# Mutations in a minibinder designed against an Aha1-family protein

The target was the Activator of Hsp90 ATPase homologue 1/2-like C-terminal domain-containing protein from Bacillales.

Target sequence: MIATLQAAPMGATATFERYYTQPVDKVWAMLTDNALLAKWFPELRAQDLSAGGSMIFNLADGSSIVMGIKDIKVNSVLEYVWGNDSVRFELSPDTDGTRLLLIESISAITSHTAKDLSGWHVCLDVIGALLDGEELRNRKTVWEQWFTEYTRLVEGFRFTRTNRG

Starting binder sequence: MSEEEELEEEIDEAVEEQLEELEESYGKIDDEEPEAEIKRLFRAIARASFKYDEELFGYYYAAMRLVYLEYLKRERRRRR

Structure prediction before any mutation:
């Protein structure tokens, strides 16, 4: 499902919604367990999973970018700094599975925004495939198809913001 | 051309394309030393992504953006 964009005072809020068939603790592990994070985002690690703690982004030169945790509630909420933006994951039980929201607070829409949104879209698809014990095939083609859709979404959003309609 | 040489050319192309787009989006970094470090980091990200075939495709744009934004922040602090 494509994300939705909503206006914010200085930028936009993007909201992704997914339903996974696995229980909340399994989906939470995909976001917080470093061995599982490595399967869909190799540079991203949890360093200190507490209020005021951090995620880190490891660089090839051995250094790291520290990304502060803004909110955390085990099996429920994880929010952290993401460059000039922030990302917030919200998990809730849904039947025997999990409803996930990924909410990105975008400080400014740029020509890179559609690529970032497409990247998160595919990351959530990869997480779903990993949870199902499956392989997401043709990821480049899938990304390119979503990039077309996200480009349209972002341009439509910018048009509405700059014109009355 | 060997398979390894073709991969390195694809990596180089990906790095240059993304750097140009990020420069367009956020402005250029004036110093040559930070630019060289950024390119080295971008190559590492792209190489990891291409080595795992299509499994990690897509994430590297976000990773490259985070690196670029971090170096812009560092440059602004140095110039104050």

All structures and binding outcomes reported here were computed, and none was measured.

## Trial 1: Glu21Met/Glu70Asp

Glu21Met/Glu70Asp in the binder produced looser predicted binding than the starting design, which remained the running best. On binder helix 1, methionine still lay against target Lys115 but could not form glutamate's salt bridge. On helix 3, the shorter aspartate no longer reached target Ile65. Either loss could have been responsible.

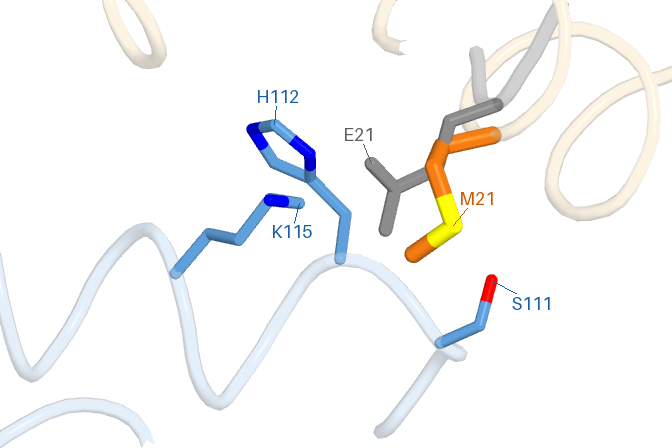
Glu21Met near target Ser111, His112 and Lys115, with the old side chain gray, the new one orange and target residues blue. The close-ups each come from a single predicted structure, whose polar contacts are dashed; the text goes by what most predictions agree on, which may be fewer bonds.

## Trial 2: Leu22Tyr/Tyr59Ile

Given Leu22Tyr/Tyr59Ile, the variant was expected to fall short of the running best in binding, and it was dropped. Binder Tyr22 met target His112 as leucine had. On helix 3, Ile59 kept target Phe41 but exchanged Pro42 for Trp40 and Cys123. Binder Glu21 and Tyr26 also lost packing, so a disturbed helix 1 may have contributed.

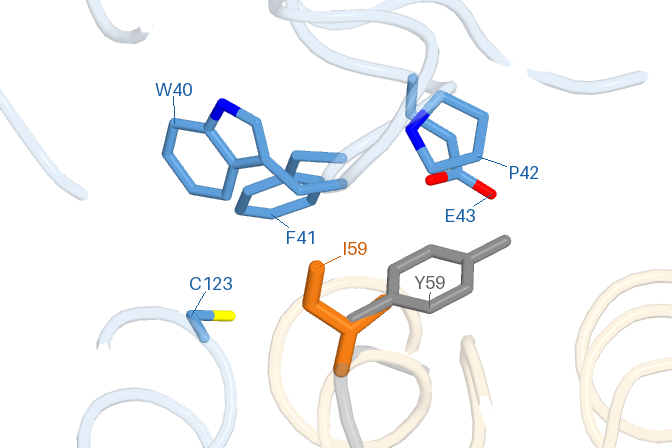
Tyr59Ile beside target Trp40, Phe41, Pro42 and Cys123.

## Trial 3: Tyr59Asn

Tyr59Asn left the binder's modelled hold on the target tighter and became the running best. Asparagine gave up target Pro42, stayed against Phe41 and formed a hydrogen bond to the Trp40 backbone. Binder Ala62 and Val67 gained packing on target Trp82 and Leu59, respectively. A compact amide probably suited this loop by pairing with its backbone while letting helix 3 settle.

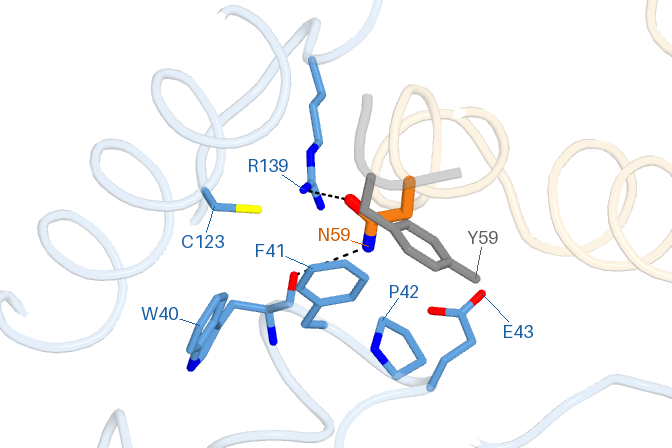
Tyr59Asn beside target Trp40, Phe41 and Pro42.

## Trial 4: Glu17Gln

Following Glu17Gln, the complex showed essentially unchanged predicted binding, and the mutation was not kept. Both side chains only grazed target Lys115 from helix 1, so the charge apparently mattered little. Binder Glu21 lost its packing on target Ser111 and Lys115 at no evident cost.

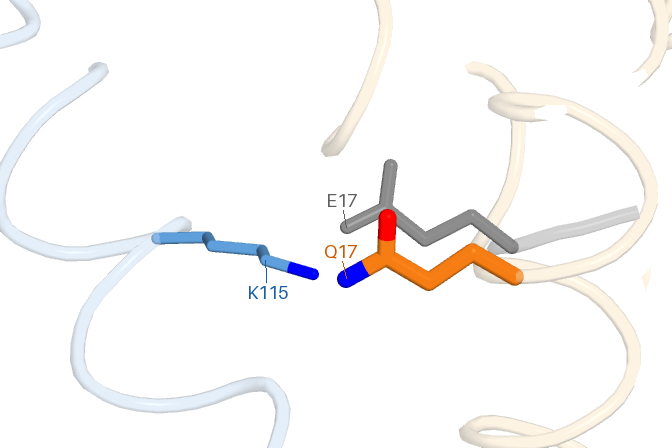
Glu17Gln near target Lys115.

## Trial 5: Ser25Gln

In a word, the prediction for Ser25Gln was worse, and serine stayed. Like serine, glutamine rested on target Thr110 and hydrogen-bonded to Ser111, so its own contacts did not explain the result. Its helix 1 neighbours Glu21 and Tyr26 lost packing, suggesting that the longer side chain nudged the helix away.

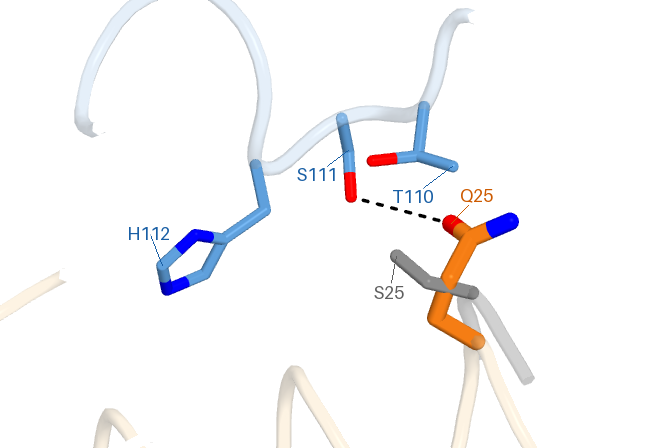
Ser25Gln beside target Thr110, Ser111 and His112.

## Trial 6: Tyr26Gln

With Tyr26Gln, the binder underperformed the running best in modelled binding, and tyrosine was retained. The ring had lain against target Thr110, whereas glutamine merely brushed Thr110 and Asn84. The hydrogen bond from binder Ser25 to target Ser111 also disappeared. The broad aromatic surface probably steadied this end of helix 1.

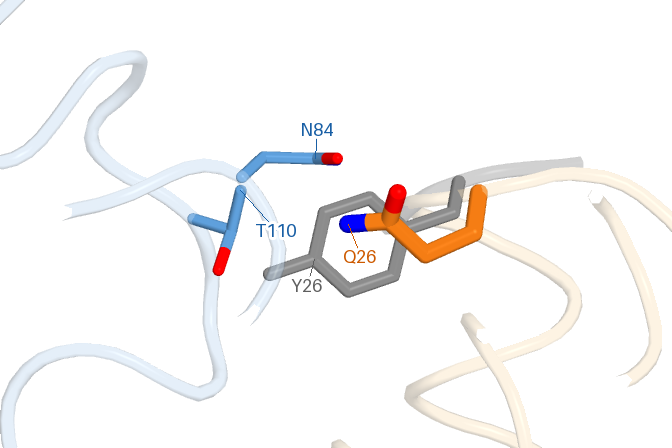
Tyr26Gln near target Asn84 and Thr110.

## Trial 7: Glu21Tyr/Glu54Ala/Phe57Gln/Glu70Gln

Glu21Tyr/Glu54Ala/Phe57Gln/Glu70Gln produced much looser predicted binding than the running best and was discarded. Binder Tyr21 added contact with target His112 but forfeited the Lys115 salt bridge. On helix 3, Gln57 kept target Trp143 but lost Lys140, whose aliphatic stretch had supported the phenyl ring. Binder position 54 remained marginal, Gln70 still met target Ile65, and binder Glu55 lost a backbone hydrogen bond to target Arg139. The missing charge pair and ring were plausible causes, though neither was isolated.

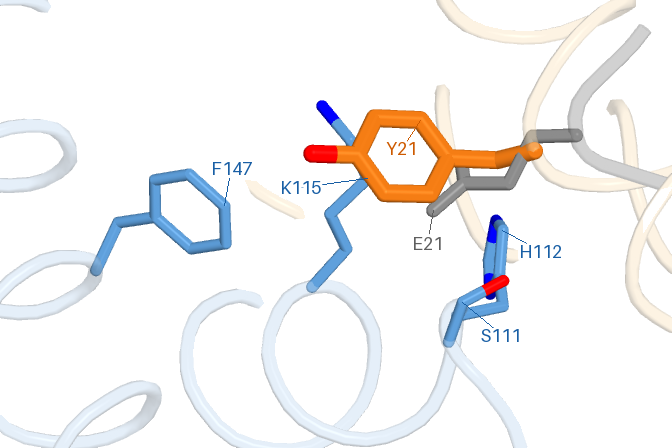
Glu21Tyr beside target Ser111, His112 and Lys115.

## Trial 8: Glu54Trp/Gly58Glu

Given Glu54Trp/Gly58Glu, the variant was expected to surpass the running best in binding, and it took that place. In the binder loop before helix 3, glutamate had only skimmed target Asn138 and Arg139, whereas tryptophan lay against Lys140. On helix 3, Gly58 had scarcely reached target Trp143. Glu58 extended across target Val122 and Cys123 and formed a salt bridge with Arg139. Both mutations filled underused positions, and glutamate may also have stabilized the helix, so the credit could not be divided.

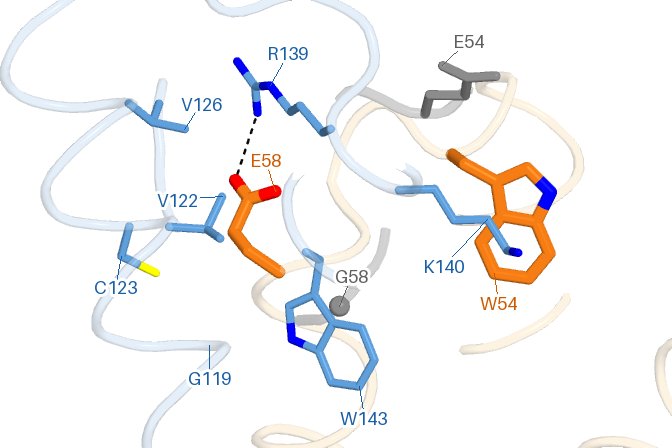
Gly58Glu and Glu54Trp with target Val122, Cys123, Arg139, Lys140 and Trp143.

## Trial 9: Leu41Ala

Leu41Ala left the predicted hold looser than that of the running best and was rejected. From binder helix 2, leucine had reached target Leu59 and Asp61, but alanine made no lasting contact. A methyl group was presumably too short to cover this partly nonpolar patch.

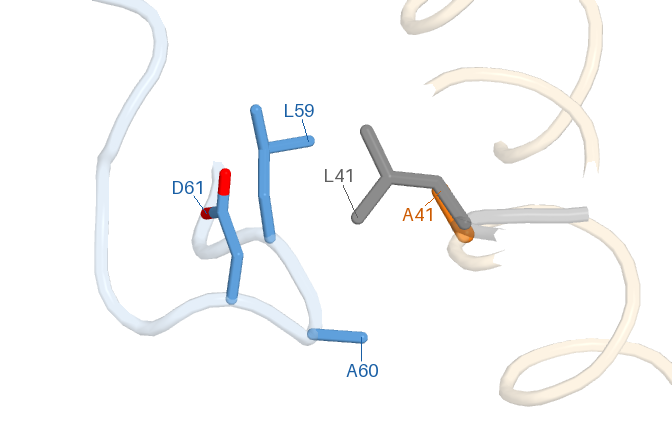
Leu41Ala opposite target Leu59, Ala60 and Asp61.

## Trial 10: Ala44Val/Ala62Ser/Leu66Phe/Leu69Phe

Following Ala44Val/Ala62Ser/Leu66Phe/Leu69Phe, the complex showed impaired predicted binding, and the running best stood. Binder Val44 gained packing on target Ala60 and Asp61, and Ser62 on target Phe57. On helix 3, Phe66 added target Ile65, Met67 and Gly83 to leucine's partners, Phe57 and Trp82, while Phe69 kept Asn84 but lost Gly83. Elsewhere, binder Leu41 left target Leu59, and binder Gln18 lost its hydrogen bond to target His112. The added bulk may have shifted the binder, offsetting the new contacts.

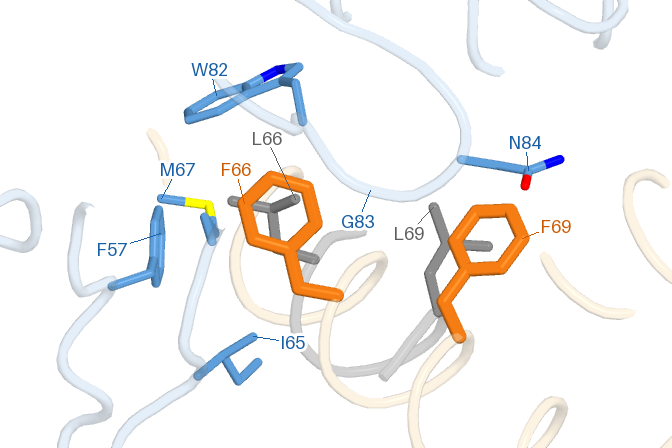
Leu66Phe and Leu69Phe with target Phe57, Ile65, Met67, Trp82, Gly83 and Asn84.

## Trial 11: Glu58Val/Leu66Tyr

The verdict on Glu58Val/Leu66Tyr was far worse predicted binding, and neither mutation was kept. The variant could not be placed reliably on the target, so its contacts were unknown. On chemical grounds, binder Val58 could not pair with target Arg139, and Tyr66 would have brought a large, hydroxyl-bearing ring to a nonpolar site.

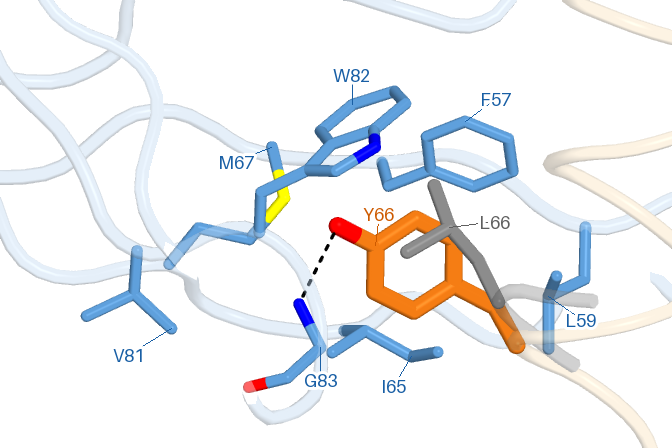
Leu66Tyr with target Phe57, Ile65, Met67 and Trp82.

## Trial 12: Leu56Gly/Tyr61Phe/Ala62Ile/Glu70Tyr

With Leu56Gly/Tyr61Phe/Ala62Ile/Glu70Tyr, the binder outperformed the running best in modelled binding, and all four mutations were carried forward. On helix 3, Ala62 had hardly reached target Phe41 and Trp82, whereas isoleucine nestled against Phe41, Asp116, Gly119 and Trp120. Binder Phe61 preserved contact with target Lys115 and Trp143, and Tyr70 with target Ile65, while Gly56 in the loop gave up target Pro42. Binder Tyr26 also gained a hydrogen bond to target Thr110. Filling the aromatic-lined space at position 62 was a likely, but unisolated, source of the gain.

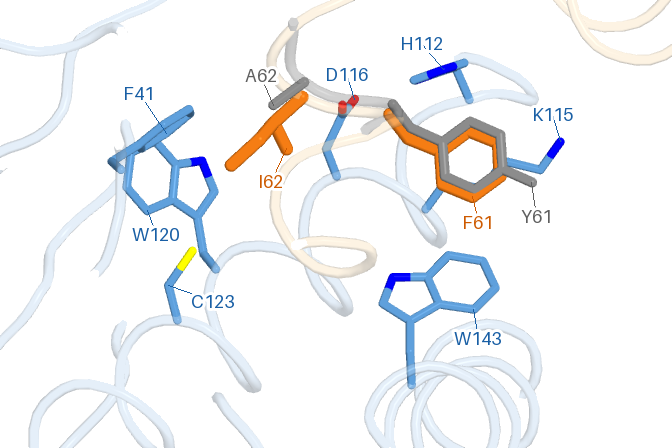
Ala62Ile and Tyr61Phe with target Phe41, Lys115, Asp116, Trp120 and Trp143.

## Trial 13: Ser25Thr/Tyr26Glu/Ile62Tyr/Lys73Tyr

Ser25Thr/Tyr26Glu/Ile62Tyr/Lys73Tyr produced much looser predicted binding, with no dependable bound arrangement, and was set aside. In the running best, binder Ser25 and Tyr26 had hydrogen-bonded to target Ser111 and Thr110, and binder Lys73, on helix 3, to target Asn84 and the Gly83 backbone. The mutations put these bonds at risk, and tyrosine may have overfilled the space occupied by binder Ile62.

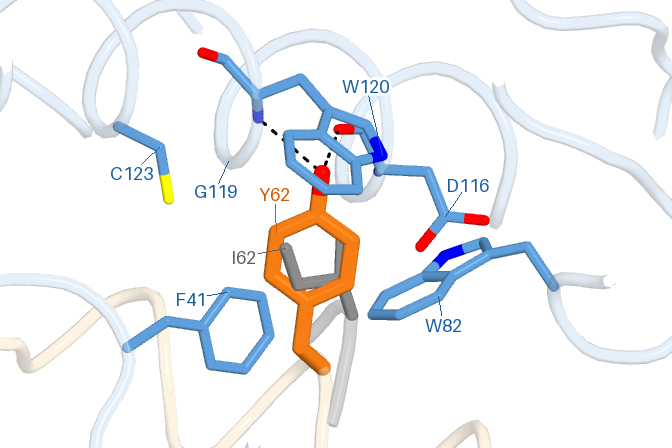
Ile62Tyr with target Phe41, Trp82, Asp116, Gly119 and Trp120.

## Trial 14: Ala48Arg/Glu55Lys

Given Ala48Arg/Glu55Lys, the variant was expected to bind better than the running best, which it replaced. On binder helix 2, alanine had made no stable contact, whereas arginine lay along target Pro42 and formed a salt bridge with Glu43. In the binder loop, Glu55 had sat near the like-charged target Glu135. Lysine removed that pairing, though it only grazed target Glu135 and Arg139. Better charge matching at either site could explain the gain.

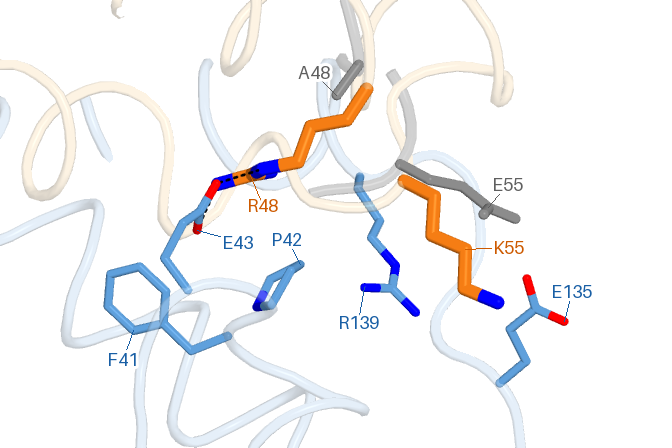
Glu55Lys and Ala48Arg with target Pro42, Glu43, Glu135 and Arg139.

## Trial 15: Leu41Tyr/Glu75Asp

Leu41Tyr/Glu75Asp left the modelled hold looser, and the running best was unchanged. Binder Tyr41 kept target Leu59 and reached Phe57 but abandoned Ala60 and Asp61, and binder Tyr26 lost its hydrogen bond to target Thr110. Position 75 on helix 3 had no lasting target contact in either form. This pointed to a poorly fitting ring, although aspartate could also have weakened the helix.

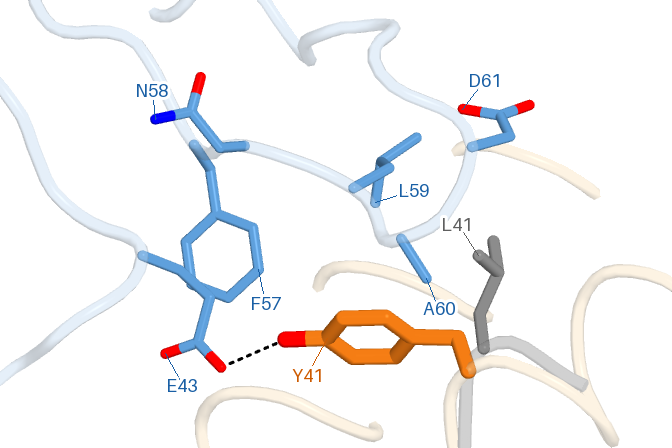
Leu41Tyr beside target Phe57, Leu59, Ala60 and Asp61.

## Trial 16: Leu66Met

Following Leu66Met, the complex showed greatly impaired predicted binding, and leucine was retained. Methionine kept target Phe57, Met67 and Trp82 and added Gly83, so local contacts did not account for the large drop. Farther away, binder Glu58 lost target Cys123 and Val126, and binder Tyr26 lost its hydrogen bond to target Thr110. Leucine's branched shape may have seated helix 3 better, consistent with the earlier phenylalanine and tyrosine variants.

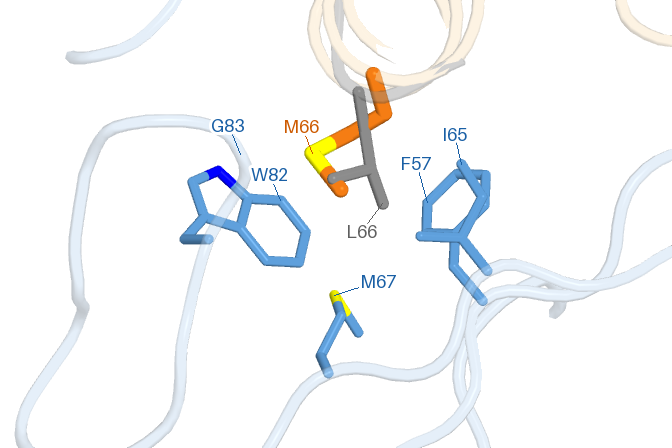
Leu66Met with target Phe57, Ile65, Met67, Trp82 and Gly83.

## The final design

The best design overall came from trial 14 and carried Ala48Arg/Glu54Trp/Glu55Lys/Leu56Gly/Gly58Glu/Tyr59Asn/Tyr61Phe/Ala62Ile/Glu70Tyr. It was predicted to bind far better than the starting design, and its interface was modelled with confidence.

Final binder sequence: MSEEEELEEEIDEAVEEQLEELEESYGKIDDEEPEAEIKRLFRAIARRSFKYDWKGFENYFIAMRLVYLYYLKRERRRRR

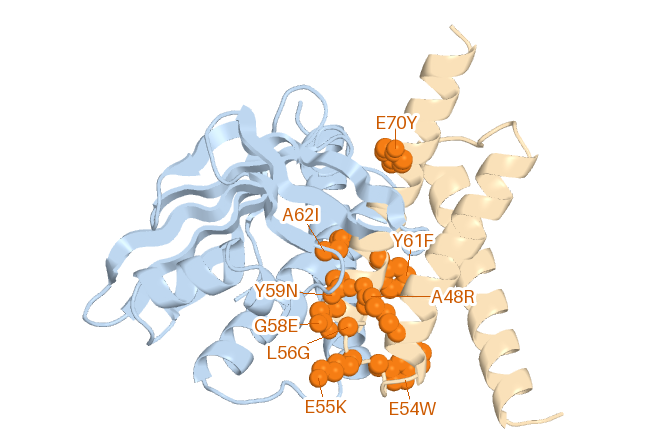
The final complex, with the target pale blue, the binder pale orange and side chains that differ from the start as orange spheres.

## What the predictions favored

Binder helix 3 carried most of the interface. The predictions favored branched aliphatic residues at its centre, with Leu66 against target Phe57, Met67 and Trp82 and Ile62 against target Phe41, Trp82 and Trp120. Rings at binder positions 57 and 61 flanked target Trp143, and binder Trp54 covered target Lys140. Binder position 59 favored a small amide that bonded to the target Trp40 backbone. On the other helices, the preferred residues were Leu41 over target Leu59 to Asp61, and a small Ser25 and aromatic Tyr26 at the target Thr110–Ser111 loop.

Complementary charges surrounded this core. Binder Glu21 paired with target Lys115, binder Arg48 with target Glu43, binder Glu58 with target Arg139, and the unmutated binder Arg65 with target Asp85 and Asp116. None of these pairs was tested alone.

Single mutations argued against methionine at binder position 66, alanine at 41 and glutamine at 25 or 26. Combined mutations argued less firmly against rings at 41, 62 or 66, against removing the charge at 21 or 58, and against an acidic residue near target Glu135. The predictions favored filling vacant space and matching charge, whereas enlarging a side chain that already fitted tended to cost contacts elsewhere.